# Tuning a minibinder against a DUF1330 protein

The target is a DUF1330 domain-containing protein from Pseudomonadota, possibly a single domain of it. All structures and effects described here are computational predictions of the binding interface, not measurements.

Target sequence: MLTKAYIIGNNTIIKKKEYAEYAAKVPQTLKKYNGRFLARGGDTVTLDGEPTGNRNVIIEFPSFEMAKAWYFSKEYQEVVHKRLHNADGYLLIAEGINDGE

Starting binder: MLFEEELDGYEVIAAVYGYFKRRRREYYLELVIVPDEKNKEVDMFEATLPIDTDDEEKAEKIGKKLFEEAIEFVKKNGLDPKKLREFLKKLL

A model of the two together, with the target as the first chain:
Amino acid sequence: MLTKAYIIGNNTIIKKKEYAEYAAKVPQTLKKYNGRFLARGGDTVTLDGEPTGNRNVIIEFPSFEMAKAWYFSKEYQEVVHKRLHNADGYLLIAEGINDGE
Amino acid sequence: MLFEEELDGYEVIAAVYGYFKRRRREYYLELVIVPDEKNKEVDMFEATLPIDTDDEEKAEKIGKKLFEEAIEFVKKNGLDPKKLREFLKKLL
């Protein structure tokens, strides 16, 4: 069984309508790669530190390779500019843990 | 298929899409509601709603109906993400 991987995103939306066009298209891009949202812009409470963004996203993938394949897919890359130009923040891939570790 | 409607205080965007999984076409409604400048402190709403059919024409009709129901909910109640999710899940 492969170790799962997670997209972790923290962004502040700058231009909401343009970002929403991106957001509306992302779930379709995830299907081929078996990505699923675990968190998507829900309420956030800062417990310590100074996060730069207030929108948090977590997307689970079956593996690190699937998360990378999704990000670099033609489908996602066609829309990613709408996030990059209309929000400040980041996405990263975090490796999950596995039993028998 | 994309639907778009501007309300007083919000923009509602929805897409019906399908993909082939295992041996069957599955359909979904992606719903995004964006507050405008009058409601700029309100967060954007996003939901992915499964549509229980494998027929494209039927999925688009169901998706449009859900889109219209979400619009009426927001007109009556404003954008309350928890209540809207509960409302939409009961329709499914």

The 92-residue binder lays its β-strands across a helical stretch of the target. Binder Ile13, Val32, Val34 and Met44 gather around target Ala20, while binder Tyr17, Tyr19 and Tyr28 lie farther along, by target Pro27, Gln28 and Lys31. Salt bridges join binder Glu11 to target Lys17, binder Glu30 to target Arg40, and binder Glu46 to target Arg40 and Arg55.

Each variant alters the working design, the best one so far, and is compared with it.

## 1. E30S/E46N

The E30S/E46N variant's engagement with the target likely fades. Binder Glu30 and Glu46, on neighboring strands, both pair with target Arg40, and their replacements are neutral. No reliable pose emerges. Leaving that arginine without an acidic partner may be the cause, though the changes cannot be separated.

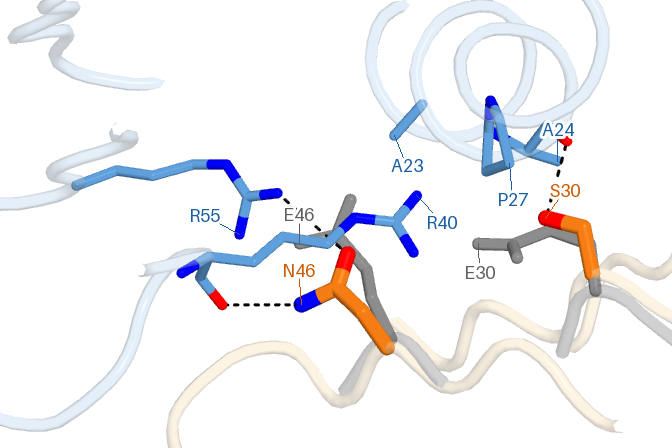
E30S/E46N near target Pro27, Arg40 and Arg55, with old side chains in gray, new ones in orange and target residues in blue. The close-ups each come from a single predicted structure, whose polar contacts are dashed; the text follows the consensus of the predictions, so the two can differ.

## 2. E30R/A47N

The predicted effect of E30R/A47N is reduced engagement. Binder Glu30 gives way to a positive side chain that could repel its former partner, target Arg40. Binder Ala47 has no lasting target contact to lose. The model cannot place this variant with confidence, so repulsion remains a guess.

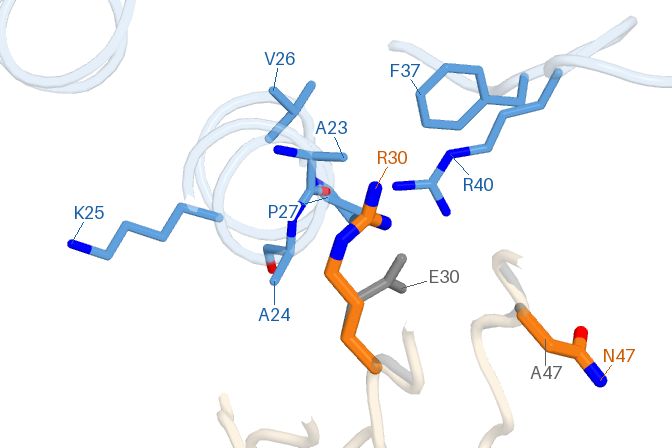
E30R/A47N laid onto the earlier pose, near target Ala24, Pro27 and Arg40.

## 3. Y17R/M44H

For Y17R/M44H, the model indicates impaired binding. Binder Tyr17 normally rests on target Pro27 and Gln28, and binder loop residue Met44 on target Tyr19 and Ala20. More polar replacements may suit these largely nonpolar contacts poorly, but there is no dependable pose to inspect.

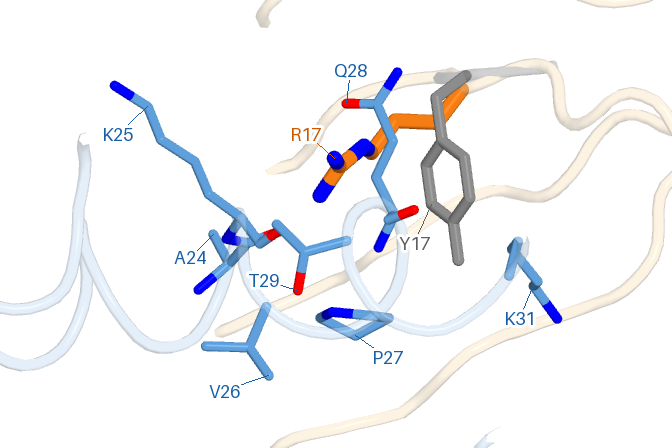
Y17R laid onto the earlier pose, near target Pro27, Gln28 and Lys31.

## 4. E11Y/Y17F

The E11Y/Y17F variant's engagement likely intensifies greatly. Binder Tyr11 gives up the glutamate's salt bridge to target Lys17 but lies against both that lysine and target Ala20. Binder Phe17 keeps target Pro27 and Gln28 and adds Lys31. Binder Ile13 also reaches target Ala24, while binder Tyr19 gains a hydrogen bond to the target's Lys31 backbone and a contact with Lys32.

Broader packing along the helix plausibly explains the gain, though neither change can claim it alone. Both carry forward.

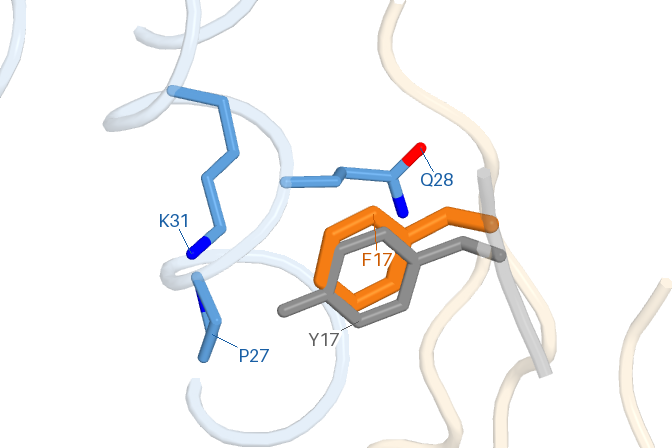
Y17F beside target Pro27, Gln28 and Lys31.

## 5. F17Y/E46N

F17Y/E46N is predicted to reduce engagement sharply. Binder Tyr17 touches the same target residues as phenylalanine. Binder Asn46 still meets target Arg40 and hydrogen-bonds to target Arg55, but both salt bridges vanish. Lost charge pairing is the more evident explanation, although the restored hydroxyl at 17 may also cost something.

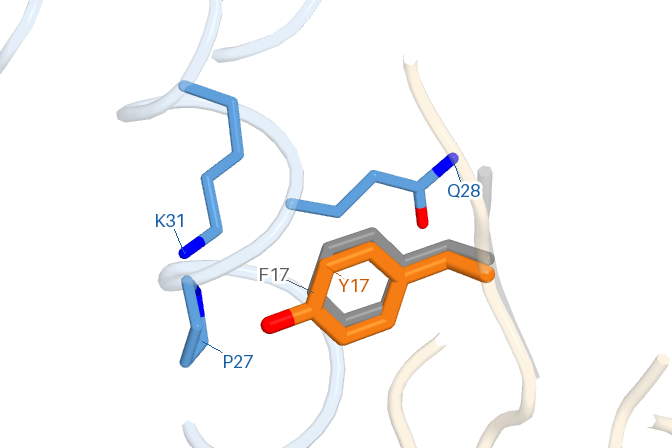
F17Y beside target Pro27, Gln28 and Lys31.

## 6. F17V/E30R/D43S

Modelled binding for F17V/E30R/D43S is severely impaired, and the pose is uncertain. Valine shrinks the binder's cover over target Pro27, Gln28 and Lys31, while arginine at 30 again puts positive charge near target Arg40. Serine removes a like-charge pairing between binder Asp43 and target Asp43, but any benefit is hidden.

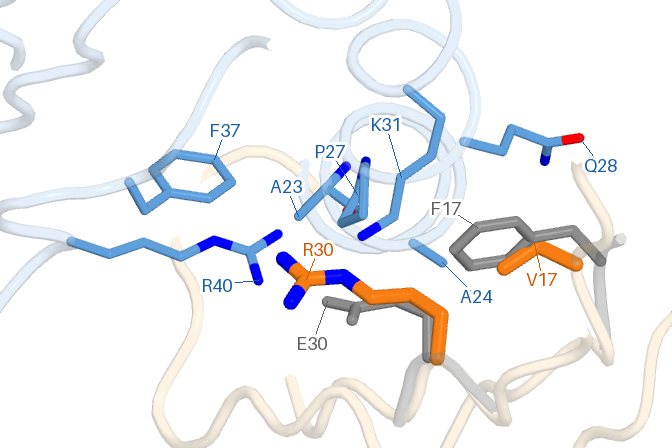
E30R and F17V laid onto the earlier pose, near target Pro27, Gln28, Lys31 and Arg40.

## 7. E6K/Y19L

The E6K/Y19L variant's engagement likely fades a great deal. In the working design, binder Glu6 on the first strand forms a salt bridge with target Lys17; lysine makes no stable contact there. Binder Leu19 still touches target Lys31 but loses tyrosine's backbone hydrogen bond and its contact with target Lys32. Binder Tyr11 also leaves target Ala20. Uncompensated losses at both ends of the helix probably add up.

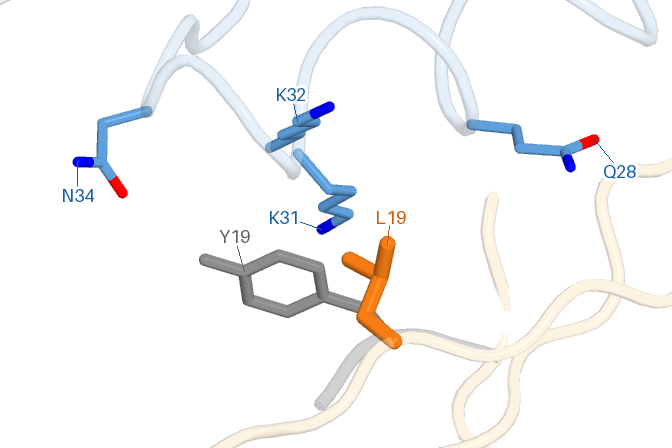
Y19L near target Lys31, Lys32 and Asn34.

## 8. Y19D/K38D

The expected effect of Y19D/K38D is improved engagement. Binder Asp19 also keeps only the contact with target Lys31, but this time binder Lys21 takes over the hydrogen bond to that residue's backbone. Position 38, in a binder loop, holds no steady contact before or after. Its neighbors gain some: binder Asp36 makes a backbone hydrogen bond to target Lys16, and binder Glu37 meets target Lys15.

Added negative charge may suit this lysine-rich surface. Both changes join the working design.

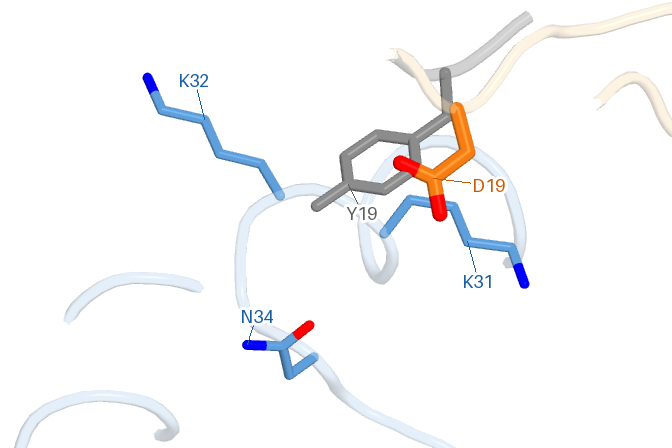
Y19D near target Lys31, Lys32 and Asn34.

## 9. K21H/N39D

The model predicts impaired binding for K21H/N39D. Shorter than lysine, binder His21 keeps target Lys32 but loses target Asn34 and the hydrogen bond to the Lys31 backbone. Binder Asp39 loses the asparagine's backbone bond to target Lys16. Binder Asp38 picks up a bond there, but binder Asp36 and Glu37 lose theirs. Both loops appear less well anchored, so extra acidity does not guarantee a gain.

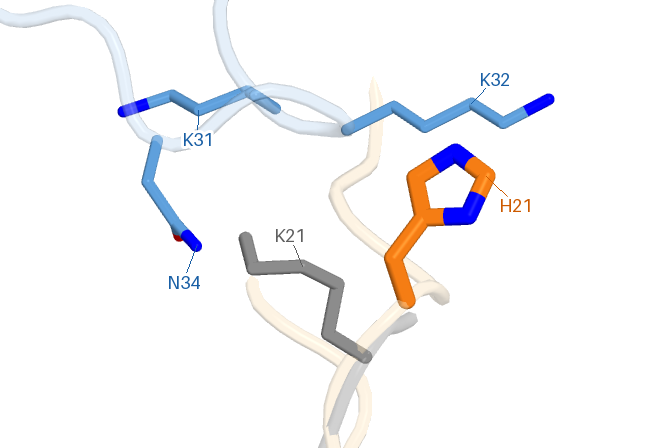
K21H near target Lys31, Lys32 and Asn34.

## 10. A15V/K40V

The A15V/K40V variant's engagement likely remains steady. Binder Val15 packs against target Ala24, which alanine only grazes. Binder Val40 brushes target Lys16, where the lysine has no lasting contact in the working design. Meanwhile, binder Asp36 and Glu37 lose their hydrogen bonds to target Lys16, and Glu37 leaves target Lys15. Gains and losses may cancel, and the working design stays.

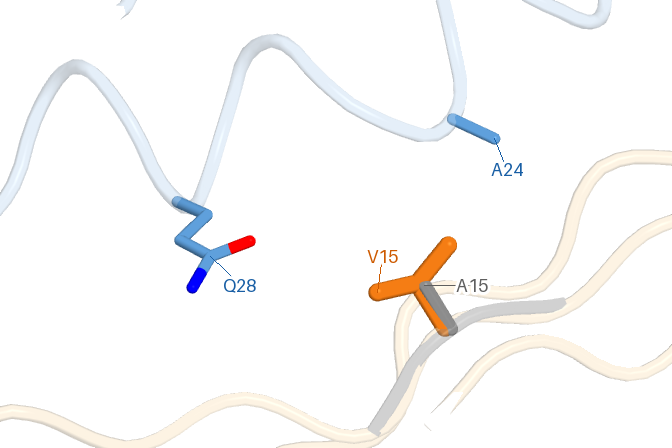
A15V near target Ala24 and Gln28.

## 11. D19E/E46V

Predicted engagement drops steeply with D19E/E46V. Binder Val46 still touches target Arg40 but cannot form salt bridges with it or Arg55. Binder Glu19 only skims target Lys31, and the bonds from binder Lys21 and Asp36 disappear. A new contact between binder Met44 and target Ile13 does not compensate. As in variant 5, losing the charge at 46 is a likely contributor.

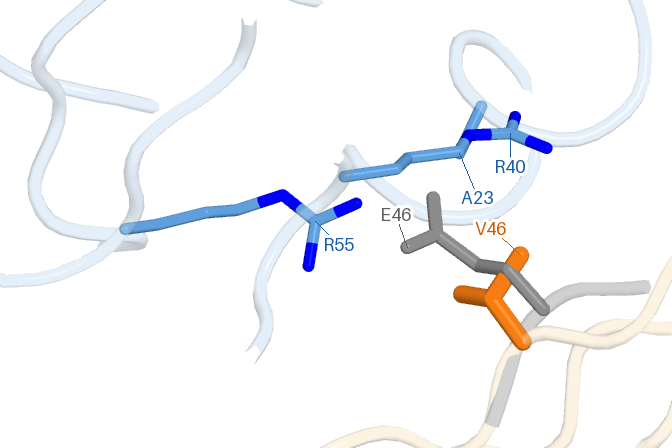
E46V near target Ala23, Arg40 and Arg55.

## 12. E30S/K40V/K89E

For E30S/K40V/K89E, the model indicates improved binding. Binder Ser30 trades glutamate's packing and its salt bridge to target Arg40 for a hydrogen bond to the backbone of target Ala24. Binder positions 40 and 89, in a loop and a helix, make no steady contact before or after, though removing their lysines may help against a basic surface.

Unlike variant 1, this one retains binder Glu46, suggesting that the acid at 30 is dispensable while 46 serves the arginines. All three changes carry forward.

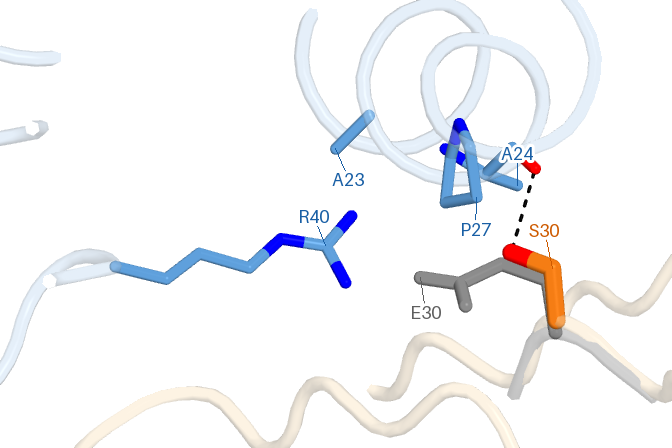
E30S near target Ala24, Pro27 and Arg40.

## 13. S30L/E37S

The S30L/E37S variant's engagement likely fades sharply. Binder Leu30 packs against target Pro27 and Arg40 but lacks serine's hydrogen bond. Binder Ser37 escapes the like charge of target Glu18, yet loses glutamate's hold on target Lys15 and Lys16. The binder shifts: new contacts form, such as its Leu2 with target Ala24, while its Phe17 and Asp19 leave target Lys31. Nonpolar bulk at 30, a released loop or both may unseat it.

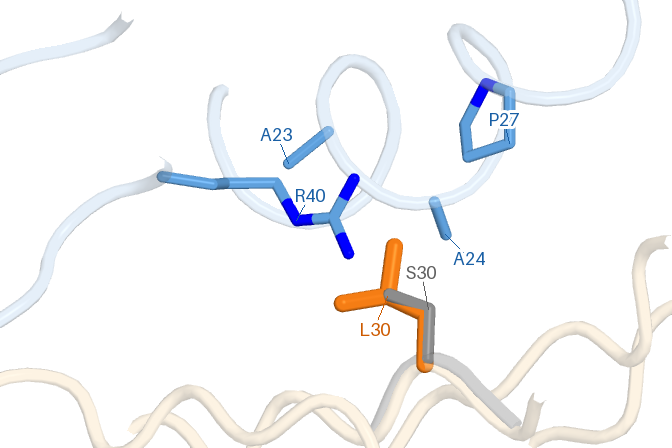
S30L near target Ala24, Pro27 and Arg40, with the old binder laid onto the new pose.

## 14. F17I/V32I

F17I/V32I is expected to reduce engagement greatly. Binder Ile17 meets the same target residues as phenylalanine, so its contacts reveal little. Binder Ile32 keeps target Ala23 and Ala24 but loses Ala20. Binder Ser30 and Glu37 lose their hydrogen bonds and binder Tyr28 leaves target Lys31, although binder Val42 and Met44 gain contacts. The extra carbon at 32 may disturb a close fit against the target's alanines.

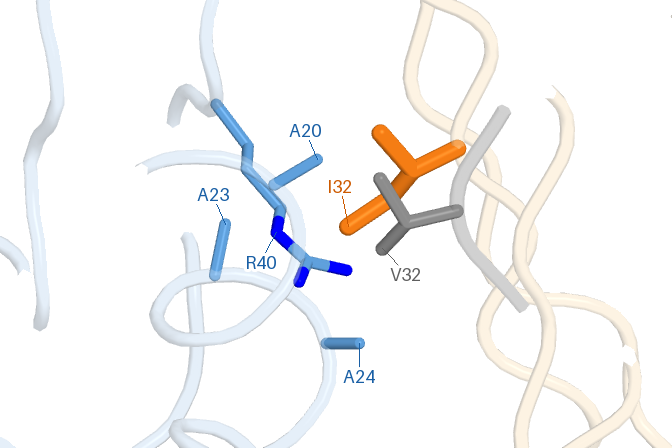
V32I near target Ala20, Ala23 and Ala24.

## 15. I13V/E46D/T48P

Computed binding for I13V/E46D/T48P is strongly impaired, with no trustworthy pose. Valine shortens binder Ile13, which covers target Ala20, Glu21 and Ala24. Aspartate keeps the charge at binder position 46 but may not reach both target arginines. Binder Thr48 hardly contacts the target, yet proline could distort its strand. Any of these could be responsible.

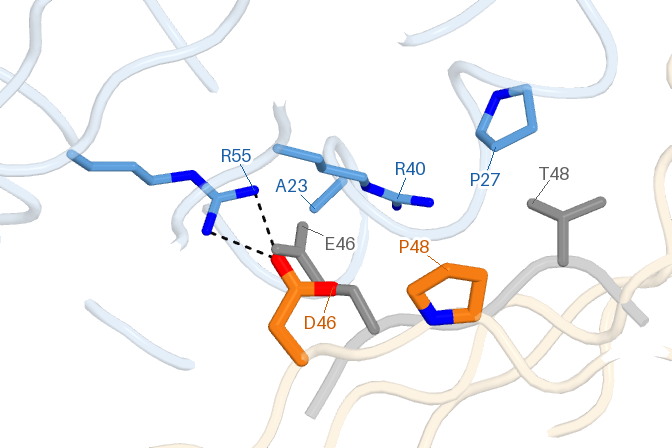
E46D and T48P near target Pro27, Arg40 and Arg55.

## 16. I13D/E37P/D43E

The I13D/E37P/D43E variant's engagement likely falls steeply, and its placement is unresolved. Binder Asp13 would bring a charge against the target's alanines and close to target Glu21. Proline could reshape the binder loop that holds target Lys15 and Lys16, while binder Glu43 preserves the like charge near target Asp43. Their separate effects are unknown.

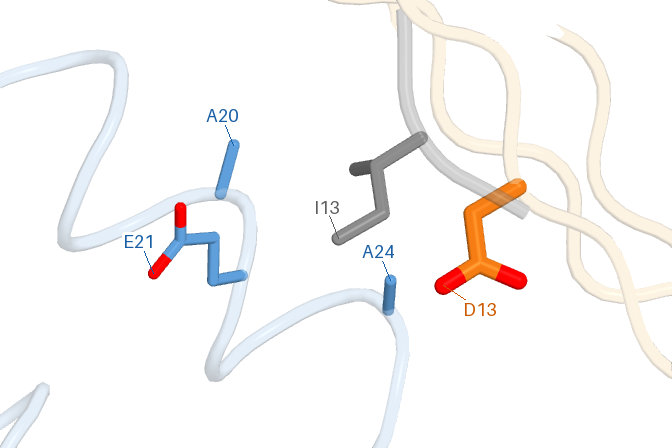
I13D near target Ala20, Glu21 and Ala24.

## The resulting design

Variant 12 is the best overall, carrying E11Y/Y17F/Y19D/E30S/K38D/K40V/K89E. Its interface is modelled with confidence, and its predicted binding is far better than the starting design's.

Final binder: MLFEEELDGYYVIAAVFGDFKRRRREYYLSLVIVPDEDNVEVDMFEATLPIDTDDEEKAEKIGKKLFEEAIEFVKKNGLDPKKLREFLEKLL

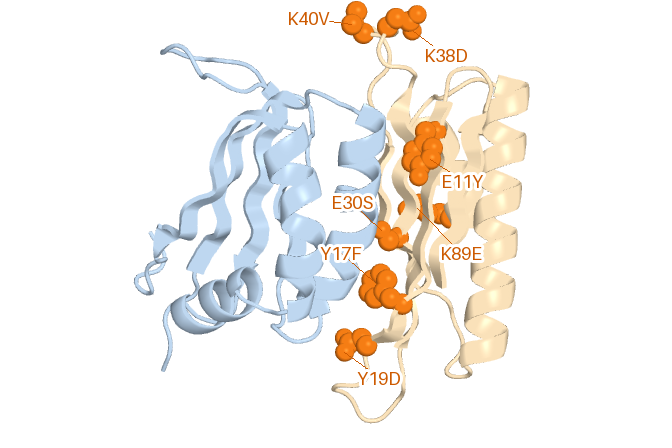
The whole final complex, with the target in pale blue, the binder in pale orange and side chains that differ from the start as orange spheres.

## What this target wants

Because the changes come in groups, these preferences are inferences. Along the target helix, the predictions favor close nonpolar packing: binder Ile13, Val32 and Val34 over the alanine patch, Tyr11 against target Lys17 and Ala20, and Phe17 over target Pro27, Gln28 and Lys31.

Around that core, they favor acids facing basic residues. Binder Glu46 pairs with target Arg40 and Arg55, and every variant replacing it fares worse. Binder Glu6 pairs with target Lys17, and Asp19 sits by target Lys31. Hydrogen bonds to the target backbone complete the fit: a small polar Ser30 to target Ala24, a long Lys21 to target Lys31, and the binder loop carrying Asp36, Glu37 and Asn39 to target Lys16.

The predictions argue against positive charge at binder positions 6 and 30, leucine at 30, shrinking or charging Ile13, enlarging Val32, giving up the ring at 17, and disturbing the loop that holds target Lys16.